# Designing a minibinder for a Bacteroidota thioredoxin family protein

The target is a thioredoxin family protein from Bacteroidota.

Target sequence: MNWNTYISLFEDIIAKKNTATPYDNENFVNYVSLNLTRQNRWFKRGVILDELKEEIEKISEPQEWILISEPWCGDAAHSTPFIYMASQLNDKIDFRVNLRDGNDSLIDQYLTNGTSKSIPILVVRDKDGNDLFVWGPRPKKAQTLLLQHKEDETKSNEDKKIEFQAWYNKNKGVDLQMELLEKLRSLR

Starting binder: NSSSSEETIEERMFLAELIADVLADLEEGENAEKAYQQALKLARKLGNDRAIKRLKDFRKENQ

Backbone model:
Amino acid sequence: MNWNTYISLFEDIIAKKNTATPYDNENFVNYVSLNLTRQNRWFKRGVILDELKEEIEKISEPQEWILISEPWCGDAAHSTPFIYMASQLNDKIDFRVNLRDGNDSLIDQYLTNGTSKSIPILVVRDKDGNDLFVWGPRPKKAQTLLLQHKEDETKSNEDKKIEFQAWYNKNKGVDLQMELLEKLRSLR
Amino acid sequence: NSSSSEETIEERMFLAELIADVLADLEEGENAEKAYQQALKLARKLGNDRAIKRLKDFRKENQ
Repeated sequence: MNWNTYISLFEDIIAKKNTATPYDNENFVNYVSLNLTRQNRWFKRGVILDELKEEIEKISEPQEWILISEPWCGDAAHSTPFIYMASQLNDKIDFRVNLRDGNDSLIDQYLTNGTSKSIPILVVRDKDGNDLFVWGPRPKKAQTLLLQHKEDETKSNEDKKIEFQAWYNKNKGVDLQMELLEKLRSLR
Repeated sequence: NSSSSEETIEERMFLAELIADVLADLEEGENAEKAYQQALKLARKLGNDRAIKRLKDFRKENQ
């Protein structure tokens, strides 16, 4: 689906116009509300790095950027705004969202560690539909923090959640953009 | 997702806190206050004194 359709899905869930599972569960509706607000914050306050902008502007052949995600995914709410803003810097890039739990889901082709349906996953393809690279589900440092929290028995789950969100808020999409920049540079 | 009543309430409290934080950063003070009050209401329902203290401290910092 295109970006406008994806945002309309957020709005329909929040307005309770879409109550299909899992959105018959109020907690999932609240995640979608948080994530829409969180995405709007990054559209307002987020900064695309000059090096990433320059690299994207050099793209001369059509690319398809496919984000495998869901409106309820918290990691995606921190990453999607930067991926979308980056994709809009060059008209050679076509951006779309693929729902992980949708009928046409691609997620089974992009399992994390061969087993997990972790999201978000960015699939970047050339004009012929060949994969150029895959990114996700998290920046390396966010993944390291998640693993450290998994092993830490001295912190409450509440404290771990607060620290994880603080990491994203402080990082401001920088690590994601540097990782995308590395991927794009490796194509040349 | 967990269907446990206590886990559900804790999740809703945490989400309301996160919404309040983002809205305060966006300078939407009225909406931030509504989300803060919802988080505090749920923290009290849970008897979560650490969350109550944290939410009160957050409110003071954003006034």

All the structures and outcomes here come from computation, and none has been measured in the lab.

## The binder's first helix

Before L23E goes on the order sheet, does it hurt binding? The starting design is our baseline, and it has no reliable placement on the target, so binder L23 has no known partner.

Prediction: yes, binding suffers. The variant's placement is uncertain too. Glutamate puts a charge where a hydrophobic side chain was, but no contacts are available to explain the loss.

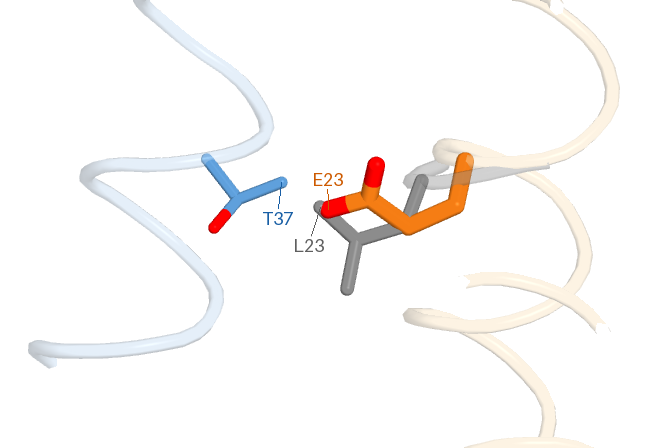
L23E near target T37, with the old side chain in gray, the new one in orange and target residues in blue. Here and below, any dashes link polar atoms that lie close in one sampled model; some don't hold up in repeat predictions, and the text doesn't count them.

Is L26M a gain, a loss or neutral for binding? It trades a branched leucine late in the first helix, with no assignable contacts, for a more flexible methionine.

Prediction: a loss. The binder still finds no dependable position, leaving the cause open.

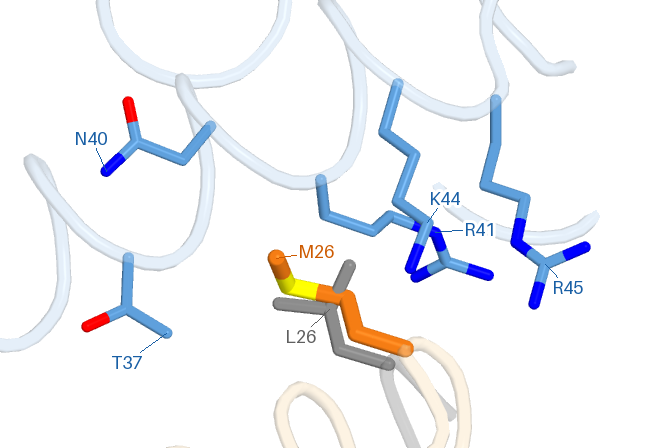
L26M with target T37, N40, R41, K44 and R45.

What does L26V do to affinity? The same leucine now becomes a shorter side chain that branches closer to the backbone.

Prediction: it lowers it, again without a trustworthy complex. Both replacements are hydrophobic, so leucine's particular shape or its strong preference for helices may matter here.

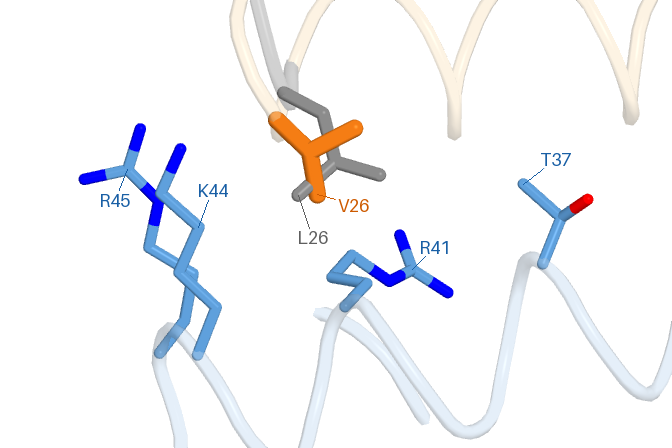
L26V with target T37, R41, K44 and R45.

Would L15A hurt binding? It trims a leucine in the middle of the helix, whose partners are unknown, to a single methyl group.

Prediction: yes, binding weakens. Alanine offers less surface to bury, though with the docking unresolved that explanation is a guess.

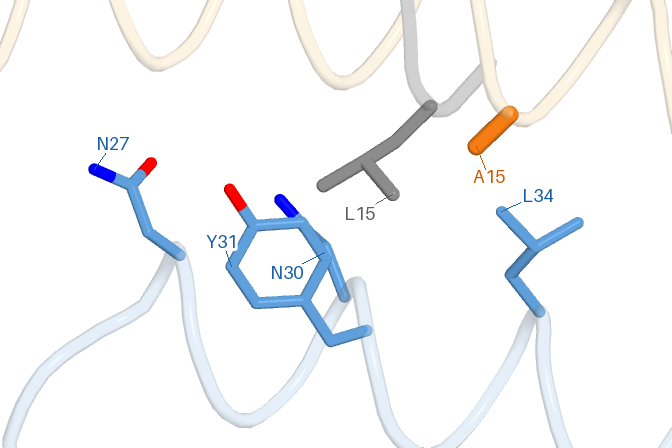
L15A with target N27, N30, Y31 and L34.

How would you label R12K: gain, loss or neutral? Binder R12 has no established contacts, and lysine keeps its positive charge.

Prediction: neutral. The placement stays uncertain, with no sign that arginine's guanidinium group is needed.

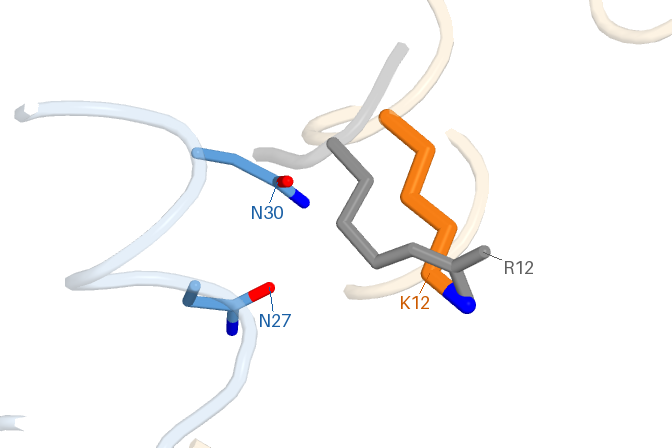
R12K with target N27 and N30.

How does affinity respond to R12H? This time the arginine gives way to a shorter, mostly uncharged ring.

Prediction: it is about unchanged, and the binder remains unplaced. Position 12 seems tolerant, although comparisons between such uncertain models are weak evidence.

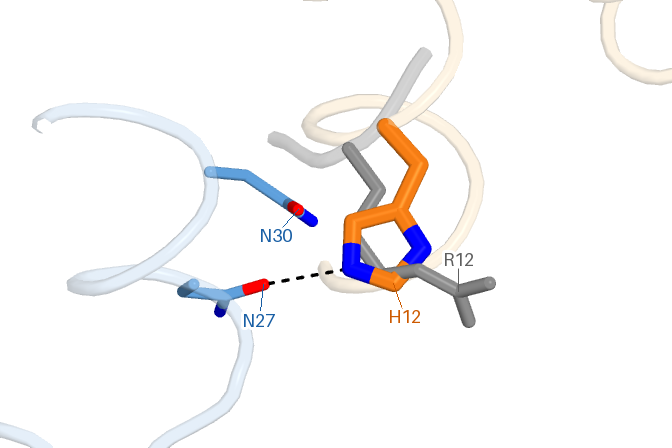
R12H with target N27 and N30.

If we order F14E, should we expect weaker binding? It replaces an aromatic ring in the first helix, also without known partners, with a carboxylate.

Prediction: yes, binding suffers. Losing a large hydrophobic surface could be responsible, but there is no credible complex in which to check.

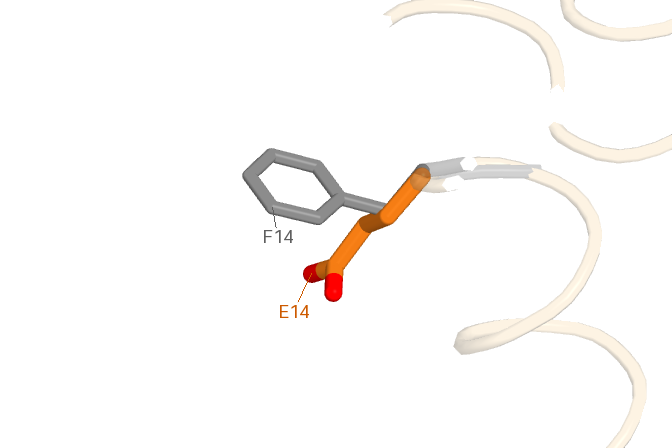
F14E, with the old binder laid onto the new pose and no target residue close enough to draw.

Where does L15I fall: gain, loss or neutral? Binder L15, still without assignable contacts, becomes an isomer with its branch one carbon nearer the backbone.

Prediction: a large gain. The binder now docks convincingly, with I15 nestled against target N30, Y31 and L34. Since leucine is the same size, shape is the likely reason: bulk close to the backbone may fit this patch better. L15I becomes the baseline.

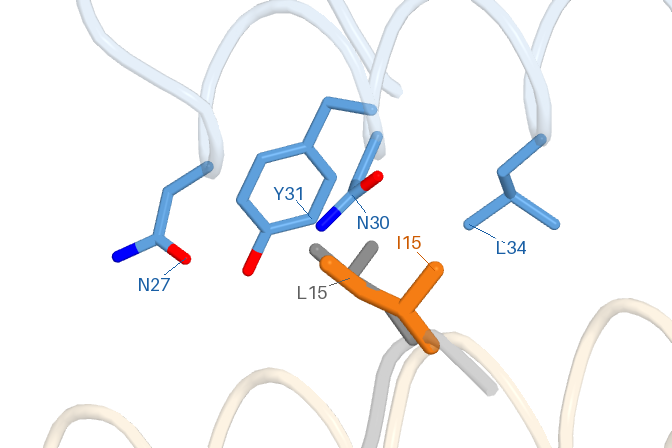
L15I with target N27, N30, Y31 and L34.

## The loop and the third helix

What happens to affinity with E27L? In the baseline, binder E27 sits in the loop after the first helix and forms a salt bridge with target R45.

Prediction: it falls sharply. Leucine only grazes R45 and cannot pair with its charge. The lost salt bridge probably accounts for much of the drop, and E27 stays.

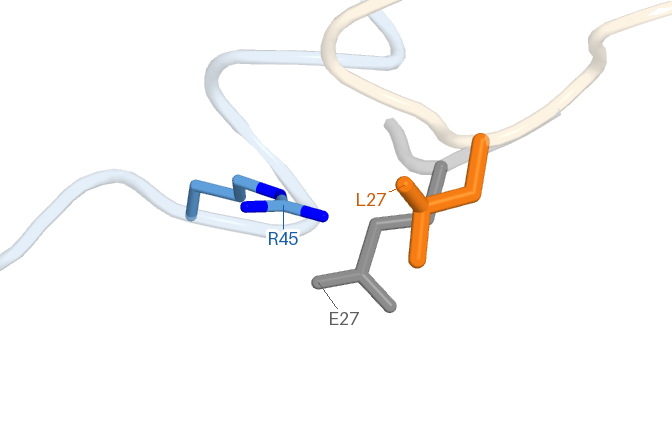
E27L with target R45.

Does A51T hurt binding? Binder A51, in the third helix, makes only glancing contact with target E158.

Prediction: yes, binding weakens. Threonine gains a hydrogen bond to E158, but binder R54 stops packing against that same residue. The larger side chain may disturb an arrangement worth more than the new bond, so A51 stays.

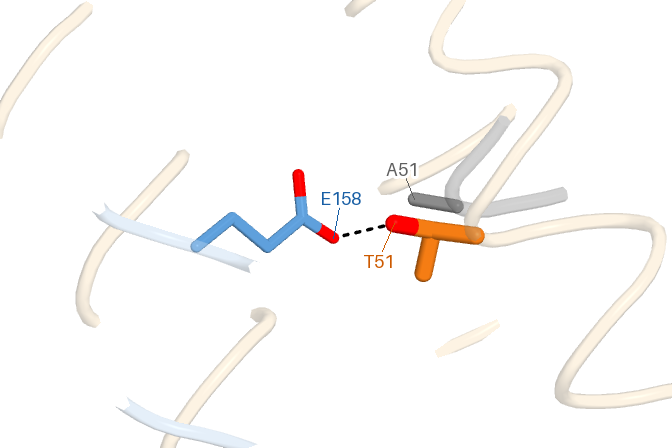
A51T with target E158.

## The helix face around target L34 and T37

Would you call I19Q a gain, a loss or neutral? Binder I19, one turn along from I15, rests against target L34.

Prediction: a gain. Glutamine keeps the L34 contact and adds hydrogen bonds to target S33 and T37. It plausibly suits this mixed surface because its methylene groups can lie against the leucine while its amide reaches the polar neighbors. The baseline is now L15I/I19Q.

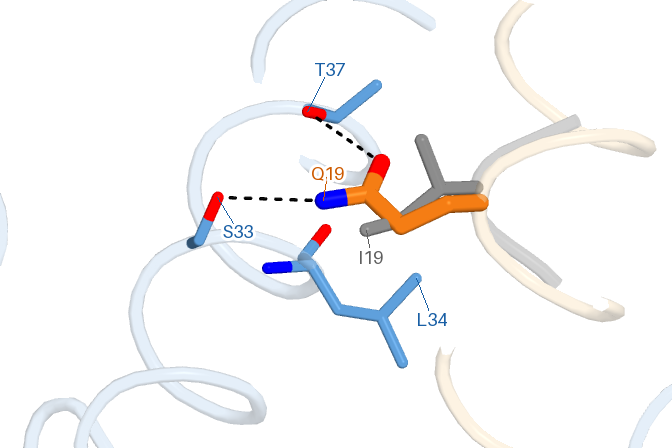
I19Q with target S33, L34 and T37.

What does L23F do to affinity? In the current baseline, binder L23 leans on target T37.

Prediction: it leaves it essentially unchanged. Phenylalanine touches the same threonine and finds no further partner. Together with the earlier, less certain L23E trial, this suggests that a hydrophobic side chain suits the spot and extra size adds little. L23 stays.

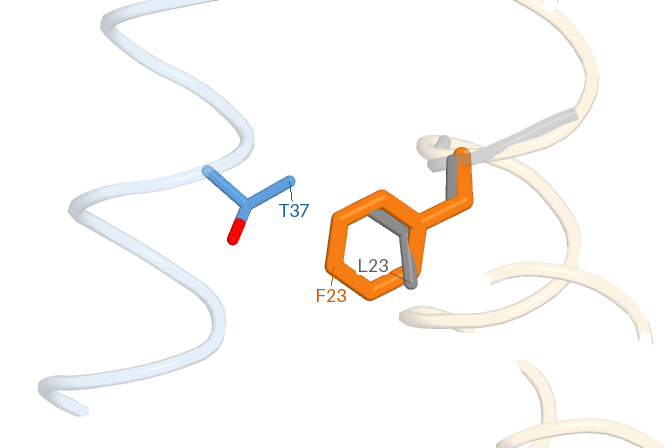
L23F with target T37.

Would ordering I15V cost us any binding? Binder I15 sits against target N30, Y31 and L34, and valine is one carbon smaller.

Prediction: no, it is essentially neutral. Valine keeps all three partners. Both isoleucine and valine branch at the beta carbon, while leucine and alanine, which gave no reliable complex, do not. That points to the early branch as the useful feature. The baseline keeps I15.

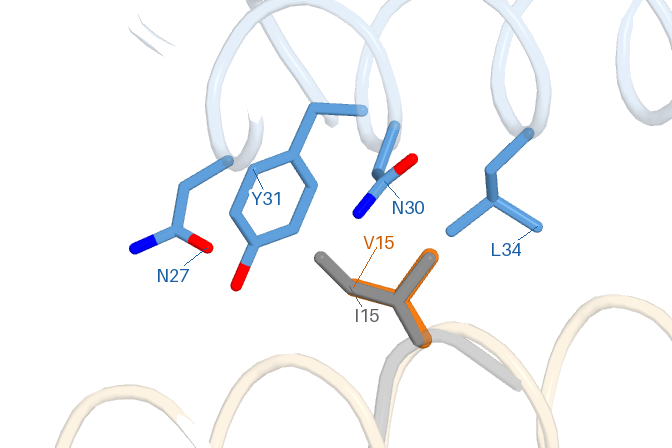
I15V with target N27, N30, Y31 and L34.

Is L18Q a gain, a loss or neutral? Binder L18, in the first helix, lies against target L34 and Q165, which are far apart in sequence.

Prediction: a gain. Glutamine retains both contacts, and binder F14 now packs against target I162. No new hydrogen bond appears at position 18, so the benefit may come from a small adjustment in how the helix sits, or from a better match to a partly polar site. The baseline becomes L15I/L18Q/I19Q.

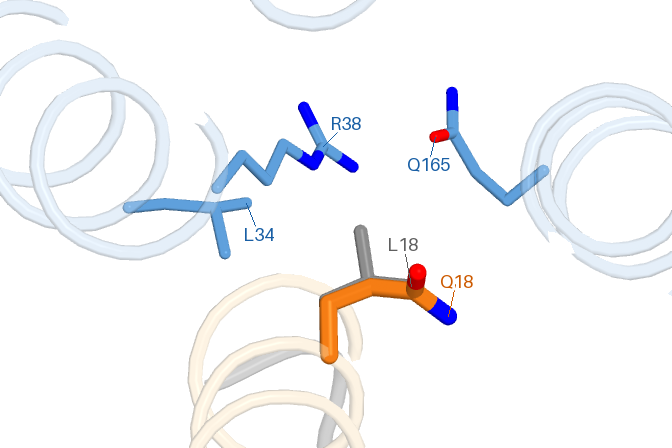
L18Q with target L34, R38 and Q165.

Which way does Q18T move affinity? Binder Q18 touches target L34 and Q165, and threonine is also polar but shorter and branched.

Prediction: it lowers it. Threonine keeps both partners and even forms a hydrogen bond to Q165. However, binder E11 loses its packing against target N27, and binder F14 loses its contact with target I162. The shorter side chain may shift the helix at its neighbors' expense, so Q18 stays.

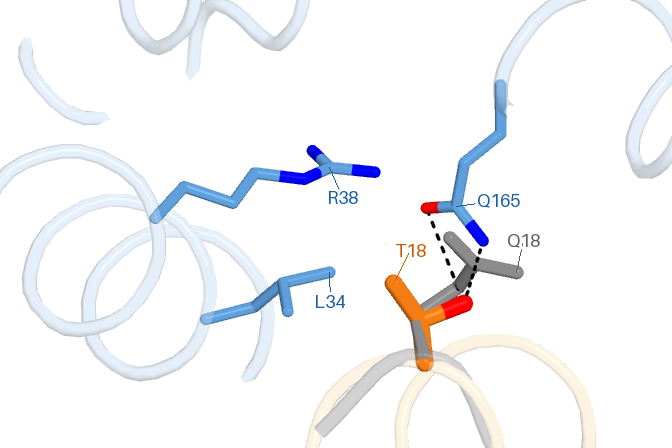
Q18T with target L34, R38 and Q165.

## The whole interface

The best design is L15I/L18Q/I19Q. It is predicted to bind far better than the starting design, and its modelled interface is a confident one.

Final binder: NSSSSEETIEERMFIAEQQADVLADLEEGENAEKAYQQALKLARKLGNDRAIKRLKDFRKENQ

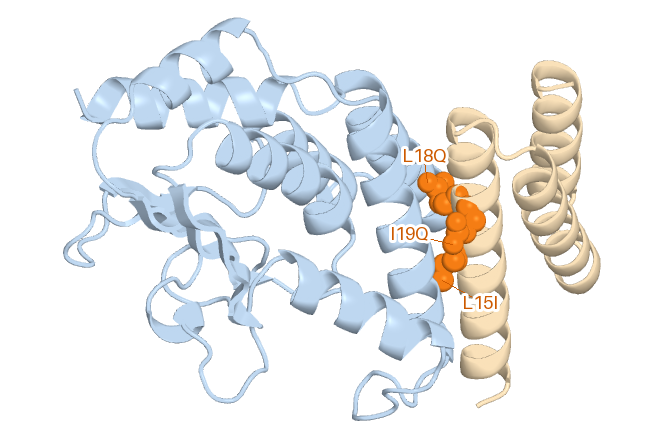
The final complex, with the target in pale blue, the binder in pale orange and the side chains that differ from the start as orange spheres.

## What this target wants from a binder

The predictions favor a helix laid along the target's surface from N27 to R45, with a beta-branched hydrophobic residue at binder position 15. Isoleucine and valine both serve there against target N30, Y31 and L34. Glutamine is favored at binder positions 18 and 19: the first spans target L34 and Q165, and the second combines packing on L34 with hydrogen bonds to target S33 and T37.

Hydrophobic side chains fill out that face. Binder F14 meets target K161 and I162, binder V22 meets target T37, R38 and R41, and binder L26 meets target R41 and K44. At binder position 23, leucine and phenylalanine do about equally well against target T37.

Around this core, the models pair opposite charges. Binder E11, D25 and E27 form salt bridges with target K161, R41 and R45, respectively, and E11 also hydrogen-bonds to target Y31. On the third helix, binder R50 and R54 pair with target D159 and E158, while binder N48 in the nearby loop adds a hydrogen bond to E158. Of these binder residues only E27 is tested by mutation, and replacing it with leucine brings a large predicted loss.

The predictions also argue against threonine at binder positions 18 and 51, where a new hydrogen bond comes with lost packing elsewhere. More tentatively, because those trials lack a reliable complex, they disfavor glutamate at 14 or 23, alanine at 15, and methionine or valine at 26. Overall, they favor side chains that fit their own patch of the target while leaving their neighbors' contacts intact.